Target, a GntR family transcriptional regulator: MLVQFTGSIPIYEQIMRYIKKEIITGELNGEDKIPSVRDLADRLSVNPNTVSRAYQELEREGLTETRRGMGTYIVGDKTMKDRIKKELSQDLVLDFVEEMKASGFTAEEIIGFVSERLEKETL

Starting antibody Fv: VH: QVQLQQSGAELMNPGASVKISCKSTGYTFTKYQMEWVKQRPGHGLEWMGEIFPLKGIINHNEKFKGKAIFTADASSNTAYMELSSLTSEDSAVYYCARGPGSRGDYTSYWGQGTLVTVSA VL: DVLMTQTPLSLPVSLGDQASISCRSSQTLLDDLLDEALEWYLQKPGQSPKLLIYKASNQQSGVPDRVSGSGSGTDFTLKISRVEAEDLGVYYCFQAVSEQLTFGGGTKLEIK

Backbone model:
Amino acid sequence: MLVQFTGSIPIYEQIMRYIKKEIITGELNGEDKIPSVRDLADRLSVNPNTVSRAYQELEREGLTETRRGMGTYIVGDKTMKDRIKKELSQDLVLDFVEEMKASGFTAEEIIGFVSERLEKETL
Amino acid sequence: QVQLQQSGAELMNPGASVKISCKSTGYTFTKYQMEWVKQRPGHGLEWMGEIFPLKGIINHNEKFKGKAIFTADASSNTAYMELSSLTSEDSAVYYCARGPGSRGDYTSYWGQGTLVTVSA
Amino acid sequence: DVLMTQTPLSLPVSLGDQASISCRSSQTLLDDLLDEALEWYLQKPGQSPKLLIYKASNQQSGVPDRVSGSGSGTDFTLKISRVEAEDLGVYYCFQAVSEQLTFGGGTKLEIK
Repeated sequence: MLVQFTGSIPIYEQIMRYIKKEIITGELNGEDKIPSVRDLADRLSVNPNTVSRAYQELEREGLTETRRGMGTYIVGDKTMKDRIKKELSQDLVLDFVEEMKASGFTAEEIIGFVSERLEKETL
Repeated sequence: QVQLQQSGAELMNPGASVKISCKSTGYTFTKYQMEWVKQRPGHGLEWMGEIFPLKGIINHNEKFKGKAIFTADASSNTAYMELSSLTSEDSAVYYCARGPGSRGDYTSYWGQGTLVTVSA
Repeated sequence: DVLMTQTPLSLPVSLGDQASISCRSSQTLLDDLLDEALEWYLQKPGQSPKLLIYKASNQQSGVPDRVSGSGSGTDFTLKISRVEAEDLGVYYCFQAVSEQLTFGGGTKLEIK
């Protein structure tokens, strides 16, 4: 899947979010090998150092493990998918609220818009 | 301080099995692979394999598949290597070594070595 | 398997000499993270090996500046600009690019 980067979030964080979304959706599963730094950097047209930083942060978070001579692998467990889903949903809410406040909306207006949208979806 | 403490020397009969321990202190055991290295008297270093304790993934040197079994116990921060069907070719010093971890930490620490002697 | 060839097998020196040790691999050592997966170890008599150089040219903490590594691809060199008594022992190169990790055969640095 192609990734379109924005200027509001560091590129390496956007790469991390892309990988995390693929774990949640099941496109990447436990024990799957993720692409080499060079392959992903070529695919995304980004500096390899940026991909390397994203990979380092994913491993620091415990989502991946680099195995010498073998590559980098997803090391998810059942609790990992739930934690990632929660983390990404919190990030989405934060981004949304920050943008709405920057556009001049009050907390009550934001709540109202969300409530109205959810009622239309009958969810 | 990071330390790797190996079990003591072993004098073994041919055909027996031996299990060598490598107890780790001073770091997060599951963040780093554990390497096993063989050195026969008068010979160089020979890589035997490694274990990644987080998921228990093992990468064997094919030469030692069937000879050596690697395990790790995260509750005691201890890695093990079991050698089976011992012969005189197995007489050597065996080292455990903590390999480089993730996050740019390229430190390496070695145990003191365990001498295994298989009687003729 | 990746074959690692060290030369020379024995390197007699006088204290203060410059020493150079070669390690050649049967294939390139650039790994999936774009690092040269080549390390240098020193084993002094009666001791465990000690890491000196990682990623072909990076000095481990505590290694004196006189000990350096260089090279890329298949051709790597460890240099000691002024040999001291503490540098004596057997030097090993080590590759971690493939699933079959291998040491070189070793180079003994000794007083002539």

The site centers on target loop residue R68, held in salt bridges by VH E35 and VL E39. CDR-H2 covers nearby strand residues E65, R67 and M70, while CDR-H3 and CDR-L1 reach helical residues E59 and V37, respectively.

Numbering is sequential along each chain. Binder residues carry VH or VL, and unmarked residues are the target's. All structures and effects on binding here come from computation, not experiment. Each variant is built from the reference, the best design so far.

## Variant 1

VH F52 lies against E65 and R67, VH K55 against V75 and VH P100 against R68, while VL L33 grazes V37. What follows from VH F52→M, K55→R and P100→L with VL L33→G?

Result: Predicted affinity is lower, and no reliable pose emerges. Losing two rigid rings may loosen the fit around R67 and R68.

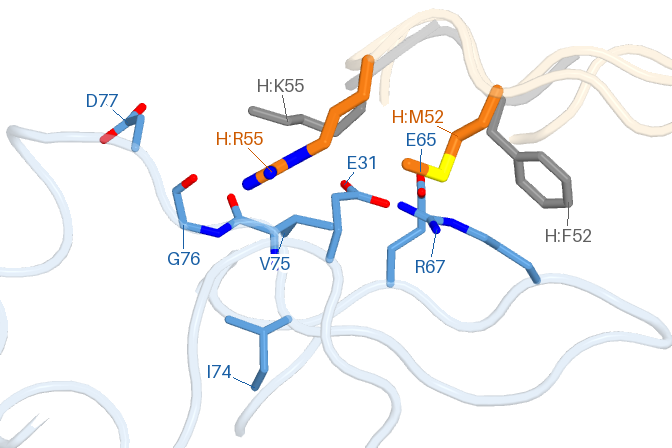
VH K55→R and F52→M on the reference pose near E65, R67 and V75, with old side chains gray, new ones orange and target residues blue. The close-ups each come from a single predicted structure, whose polar contacts are dashed; some don't hold up in repeat predictions, and the text doesn't count them.

## Variant 2

VH S102 hydrogen-bonds to E59, VL E99 contacts G69 and M70, and VH L54 brushes E65 alongside VH F52. How do VH F52→M, L54→I and S102→Y fare with VL E99→A?

Result: The set is computed to be unfavorable. Its placement is uncertain, though tyrosine may be too bulky to reproduce serine's hydrogen bond.

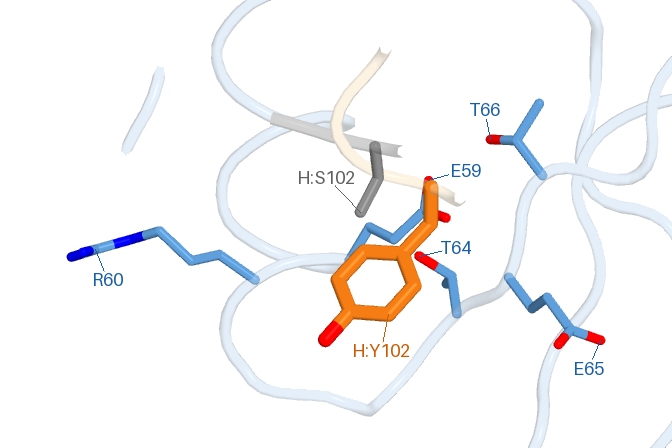
VH S102→Y on the reference pose near E59 and R60.

## Variant 3

VH E35, VL E39 and VL L101 surround R68, and VL D32 pairs with K33. What happens with VH E35→G plus VL D32→N, E39→W and L101→E?

Result: The variant is predicted to bind more weakly and has no dependable pose. One new glutamate probably cannot replace the acids removed.

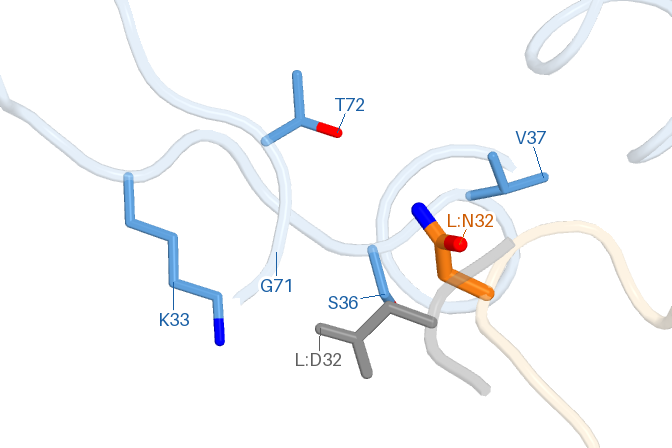
VL D32→N on the reference pose near K33, S36 and V37.

## Variant 4

VL D32 and VL L34 contact V37, which VL L33 only skims, as VH L54 does E65. What about VH L54→E with VL D32→F, L33→I and L34→D?

Result: Predicted affinity falls. The geometry is unresolved, but aspartate may suit the nonpolar V37 and P48 less well than leucine does.

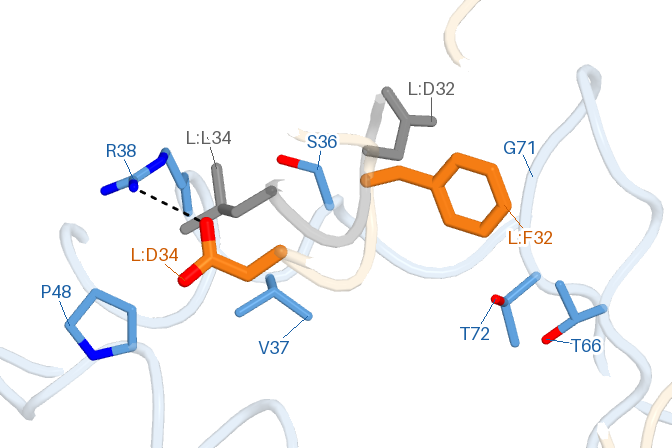
VL D32→F and L34→D near V37, R38 and P48.

## Variant 5

VH I57 rests on R67, VH G99 grazes R68, and VL D35 has no lasting contact. What do VH I57→M and G99→A do alongside VL D35→N?

Result: Predicted affinity is much higher, and this becomes the reference. The pose shifts, with VH M57 lying against M70 and Y73. VH Q33 gains contact with R67 and a hydrogen bond to the R68 backbone, and VH E50 meets M70. Some bonds go, including the salt bridge from VL D32 to K33.

Flexible, nonpolar methionine plausibly suits this patch. The other mutations add no contacts themselves but may reshape their loops, so credit belongs to the set.

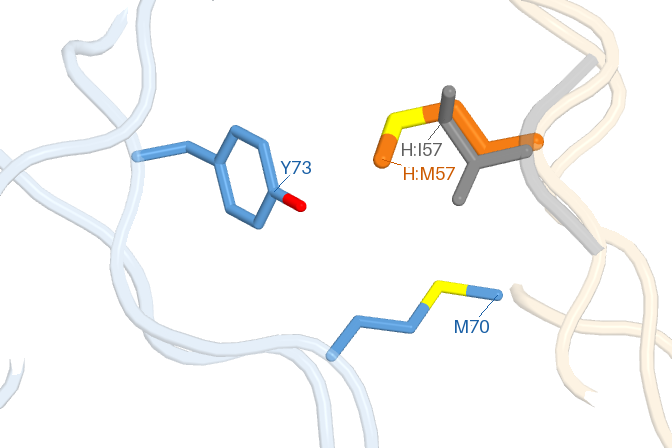
VH I57→M near M70 and Y73, with the old binder laid onto the new pose.

## Variant 6

VH F52 now covers R67 and M70, VL L33 meets Y55 and Q56, and VH P100 and VL L101 skim R68. What comes of VH F52→H and P100→G with VL L33→I and L101→M?

Result: The combination is computed to be strongly unfavorable, with no clear pose. Glycine may slacken CDR-H3, and histidine offers less nonpolar surface.

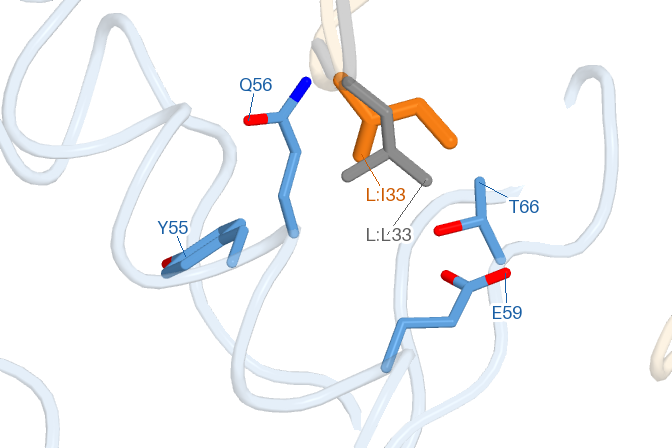
VL L33→I on the reference pose near Y55 and Q56.

## Variant 7

VL L33 sits against Y55 and Q56, and VL A96 against R68, while VL S98 and VL L101 brush G69. How do VL L33→N, A96→F, S98→Q and L101→A compare?

Result: Binding is predicted to be weaker. VL N33 hydrogen-bonds to T72 and the V37 backbone, and VL F96 still meets R68, but VH M57 leaves Y73. The new polar bonds may not repay the lost packing.

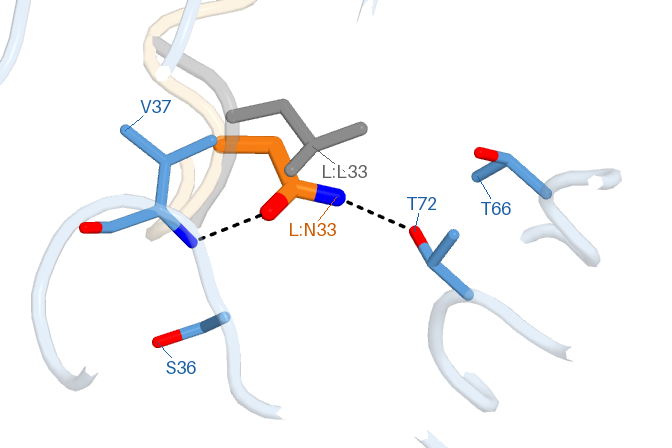
VL L33→N near V37 and T72, with the old binder laid onto the new pose.

## Variant 8

VH Q33 bonds to the R68 backbone, VH R103 pairs with E65, and VL L33 and VL L34 line the helix at Q56 and S52. What if VH Q33→I and R103→K accompany VL L33→G and L34→R?

Result: Predicted affinity drops sharply. VL R34 reaches N49, S52, R53 and Q56, but VH I33 packs without the hydrogen bond and VL G33 hardly meets the helix. Those losses may outweigh the gains.

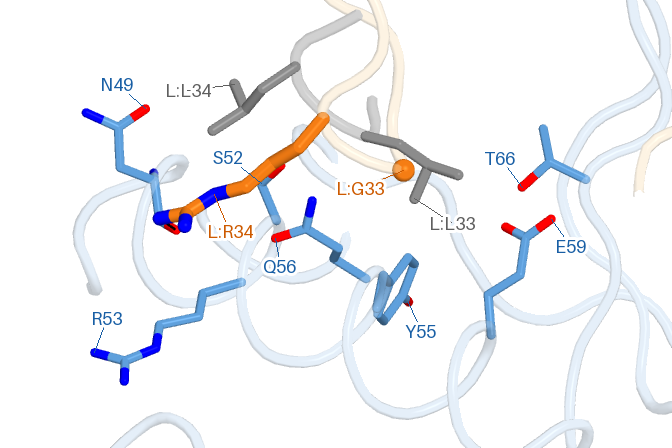
VL L34→R and L33→G near N49, S52 and Q56.

## Variant 9

VH E50 touches M70, VL E39 and VL A96 hold R68, and VL E99 grazes G69. Where do VH E50→R and VL E39→Y, A96→L and E99→Q lead?

Result: The variant is predicted to bind far more weakly and cannot be placed reliably. Removing acids while adding arginine probably makes the pocket less welcoming to positive R68.

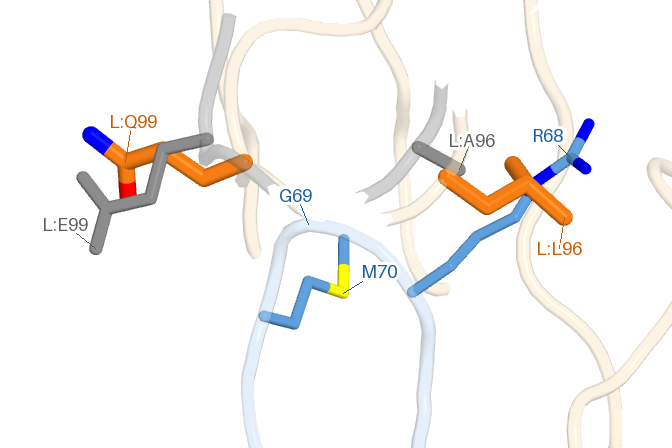
VL E99→Q and A96→L on the reference pose near R68, G69 and M70.

## Variant 10

VH K31 has no stable partner, VH I58 skims M70, VL A96 meets R68, and VL S98 brushes G69. What is the effect of VH K31→R and I58→T with VL A96→T and S98→G?

Result: The set is computed to be favorable and becomes the reference. VH R31 forms a salt bridge with E65 as VH R103 loses its own, while the other mutated positions keep their contacts. Arginine's reach may help, though no mutation is tested alone.

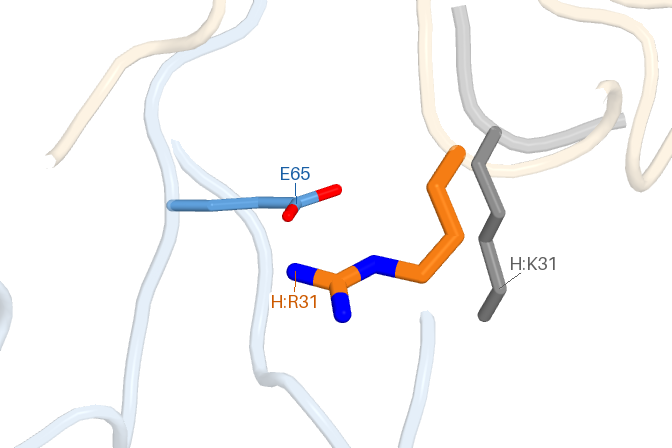
VH K31→R beside E65.

## Variant 11

VH R31 pairs with E65, VH E50 touches M70, VH L54 meets E31, and VH R103 bonds to the E59 backbone. How do VH R31→I, E50→M, L54→R and R103→S perform?

Result: Predicted affinity is much lower. VH M50 contacts R68 and M70, and VH R54 pairs with E31 but approaches the like-charged R67. VH I31 and VH S103 lose hold of the target, a likely cost.

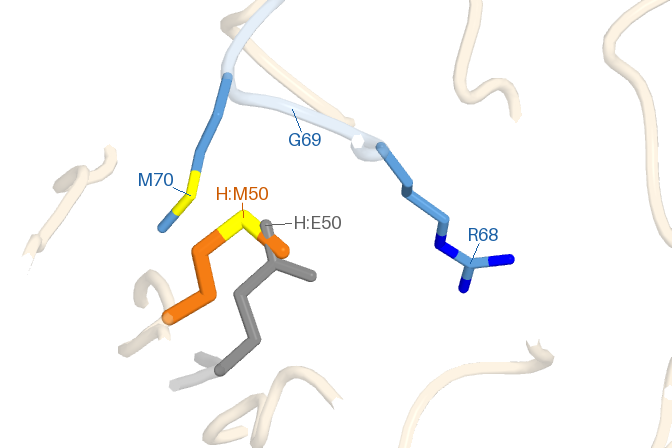
VH E50→M near R68 and M70.

## Variant 12

VH M57 covers M70 and Y73, while VH N59, VH R103 and VL D32 bond to the backbones of G69, E59 and V37, respectively. What about VH M57→H, N59→S and R103→K with VL D32→V?

Result: Much weaker binding is predicted, without a trustworthy pose. Valine's side chain cannot hydrogen-bond and serine is shorter than asparagine, so backbone contacts may suffer.

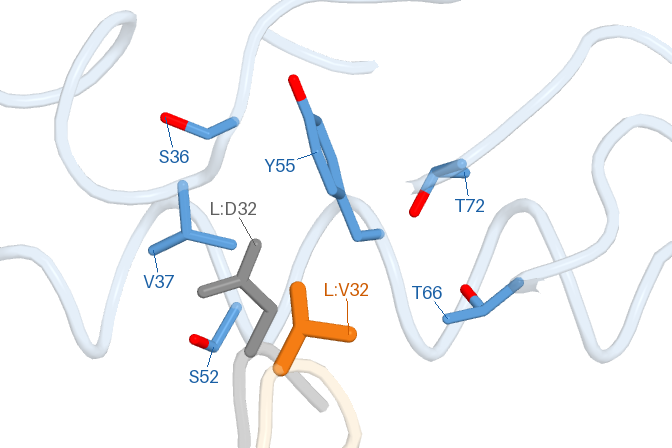
VL D32→V near V37 and S52.

## Variant 13

VH E35 pairs with R68, VH F52 covers R67 and M70, and VL D32 bonds to V37 and S52. What follows from VH E35→D and F52→W with VL D32→P?

Result: This is computed to be highly unfavorable, and the pose is uncertain. Aspartate may fall short of R68, tryptophan may crowd the strand, and proline may distort CDR-L1.

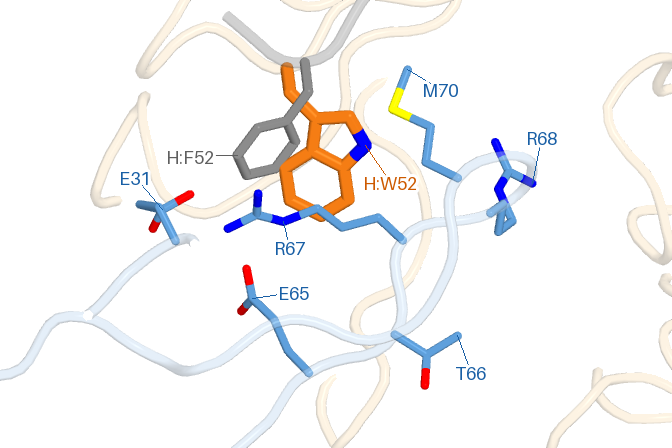
VH F52→W near R67 and M70.

## Variant 14

VH L54 touches E31, VH G56 has no steady partner, VL T96 meets R68, and VL G98 skims G69. What do VH L54→K and G56→S bring with VL T96→G and G98→T?

Result: Predicted affinity falls steeply. VH K54 gains a salt bridge to E31, but VL G96 scarcely reaches R68. That lost packing may matter, although VL F94 now meets R68, so contacts explain the drop only partly.

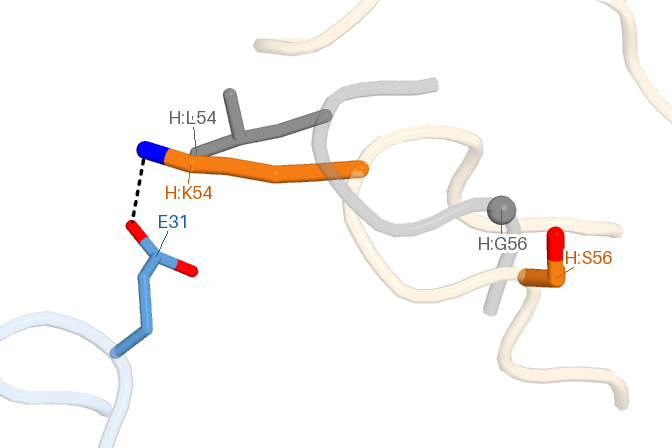
VH L54→K and G56→S near E31.

## Variant 15

VH K55 rests on E31, while VH I51 grazes M70 and VL E99 grazes G69. How do VH I51→S and K55→T fare with VL E99→Y?

Result: The variant is predicted to bind much more weakly. VL Y99 hydrogen-bonds to K33 and lies against G69 and M70, yet VH E35 loses its salt bridge to R68. The central charge pair may be worth more than these additions.

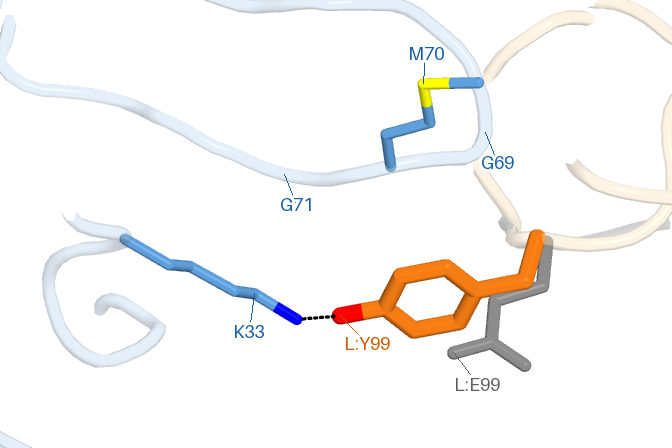
VL E99→Y near K33, G69 and M70.

## Variant 16

VH F52 covers R67 and M70, VH M57 meets M70 and Y73, and VL L33 lies along Y55 and Q56. What happens with VH F52→V and M57→F plus VL L33→F?

Result: Predicted affinity is far lower. VH V52 keeps its partners and VL F33 adds T66, but VH F57 loses Y73 and only skims M70, while VH R31 parts from E65. A rigid ring may not fit where methionine bends.

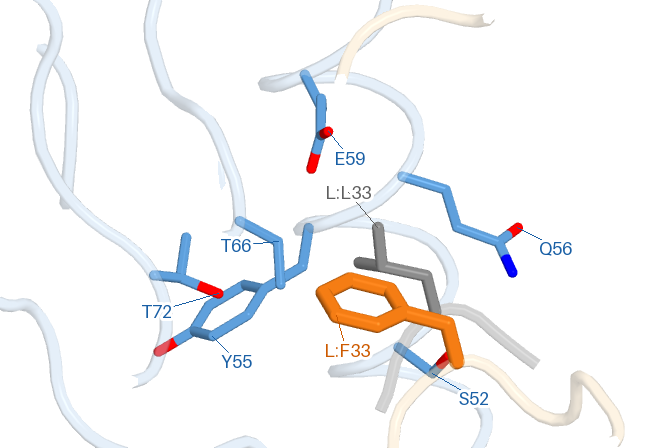
VL L33→F near Y55, Q56 and T66.

## What this target wants

The best design is variant 10, carrying VH K31→R, I57→M, I58→T and G99→A with VL D35→N, A96→T and S98→G: VH: QVQLQQSGAELMNPGASVKISCKSTGYTFTRYQMEWVKQRPGHGLEWMGEIFPLKGMTNHNEKFKGKAIFTADASSNTAYMELSSLTSEDSAVYYCARAPGSRGDYTSYWGQGTLVTVSA VL: DVLMTQTPLSLPVSLGDQASISCRSSQTLLDDLLNEALEWYLQKPGQSPKLLIYKASNQQSGVPDRVSGSGSGTDFTLKISRVEAEDLGVYYCFQTVGEQLTFGGGTKLEIK

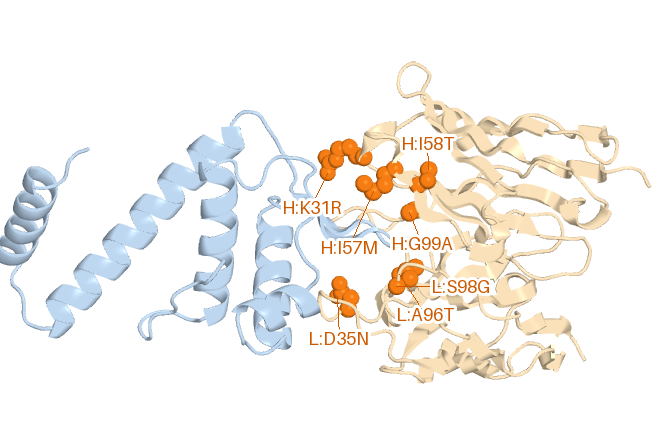
The final complex, with the target pale blue, the binder pale orange and side chains that differ from the start as orange spheres.

Its predicted affinity is much higher than the starting design's, with moderate confidence in the modelled interface. Because mutations come in groups, individual preferences remain inferences.

The predictions favor an acidic pocket for R68, with glutamates at VH 35 and VL 39 and packing from VL T96 and VL L101. Across R67, M70 and Y73, they favor nonpolar cover from aromatic VH F52 and flexible VH M57. Polar VH Q33, VH N59 and VL D32 bond to the target's backbone. Around this core, VH R31 pairs with E65, VH S102 and VH R103 engage E59, and leucines at VL 33 and VL 34 line the helix.

They disfavor sets that remove the pocket's acids, replace packing side chains with glycine, or trade established contacts for new ones at the rim.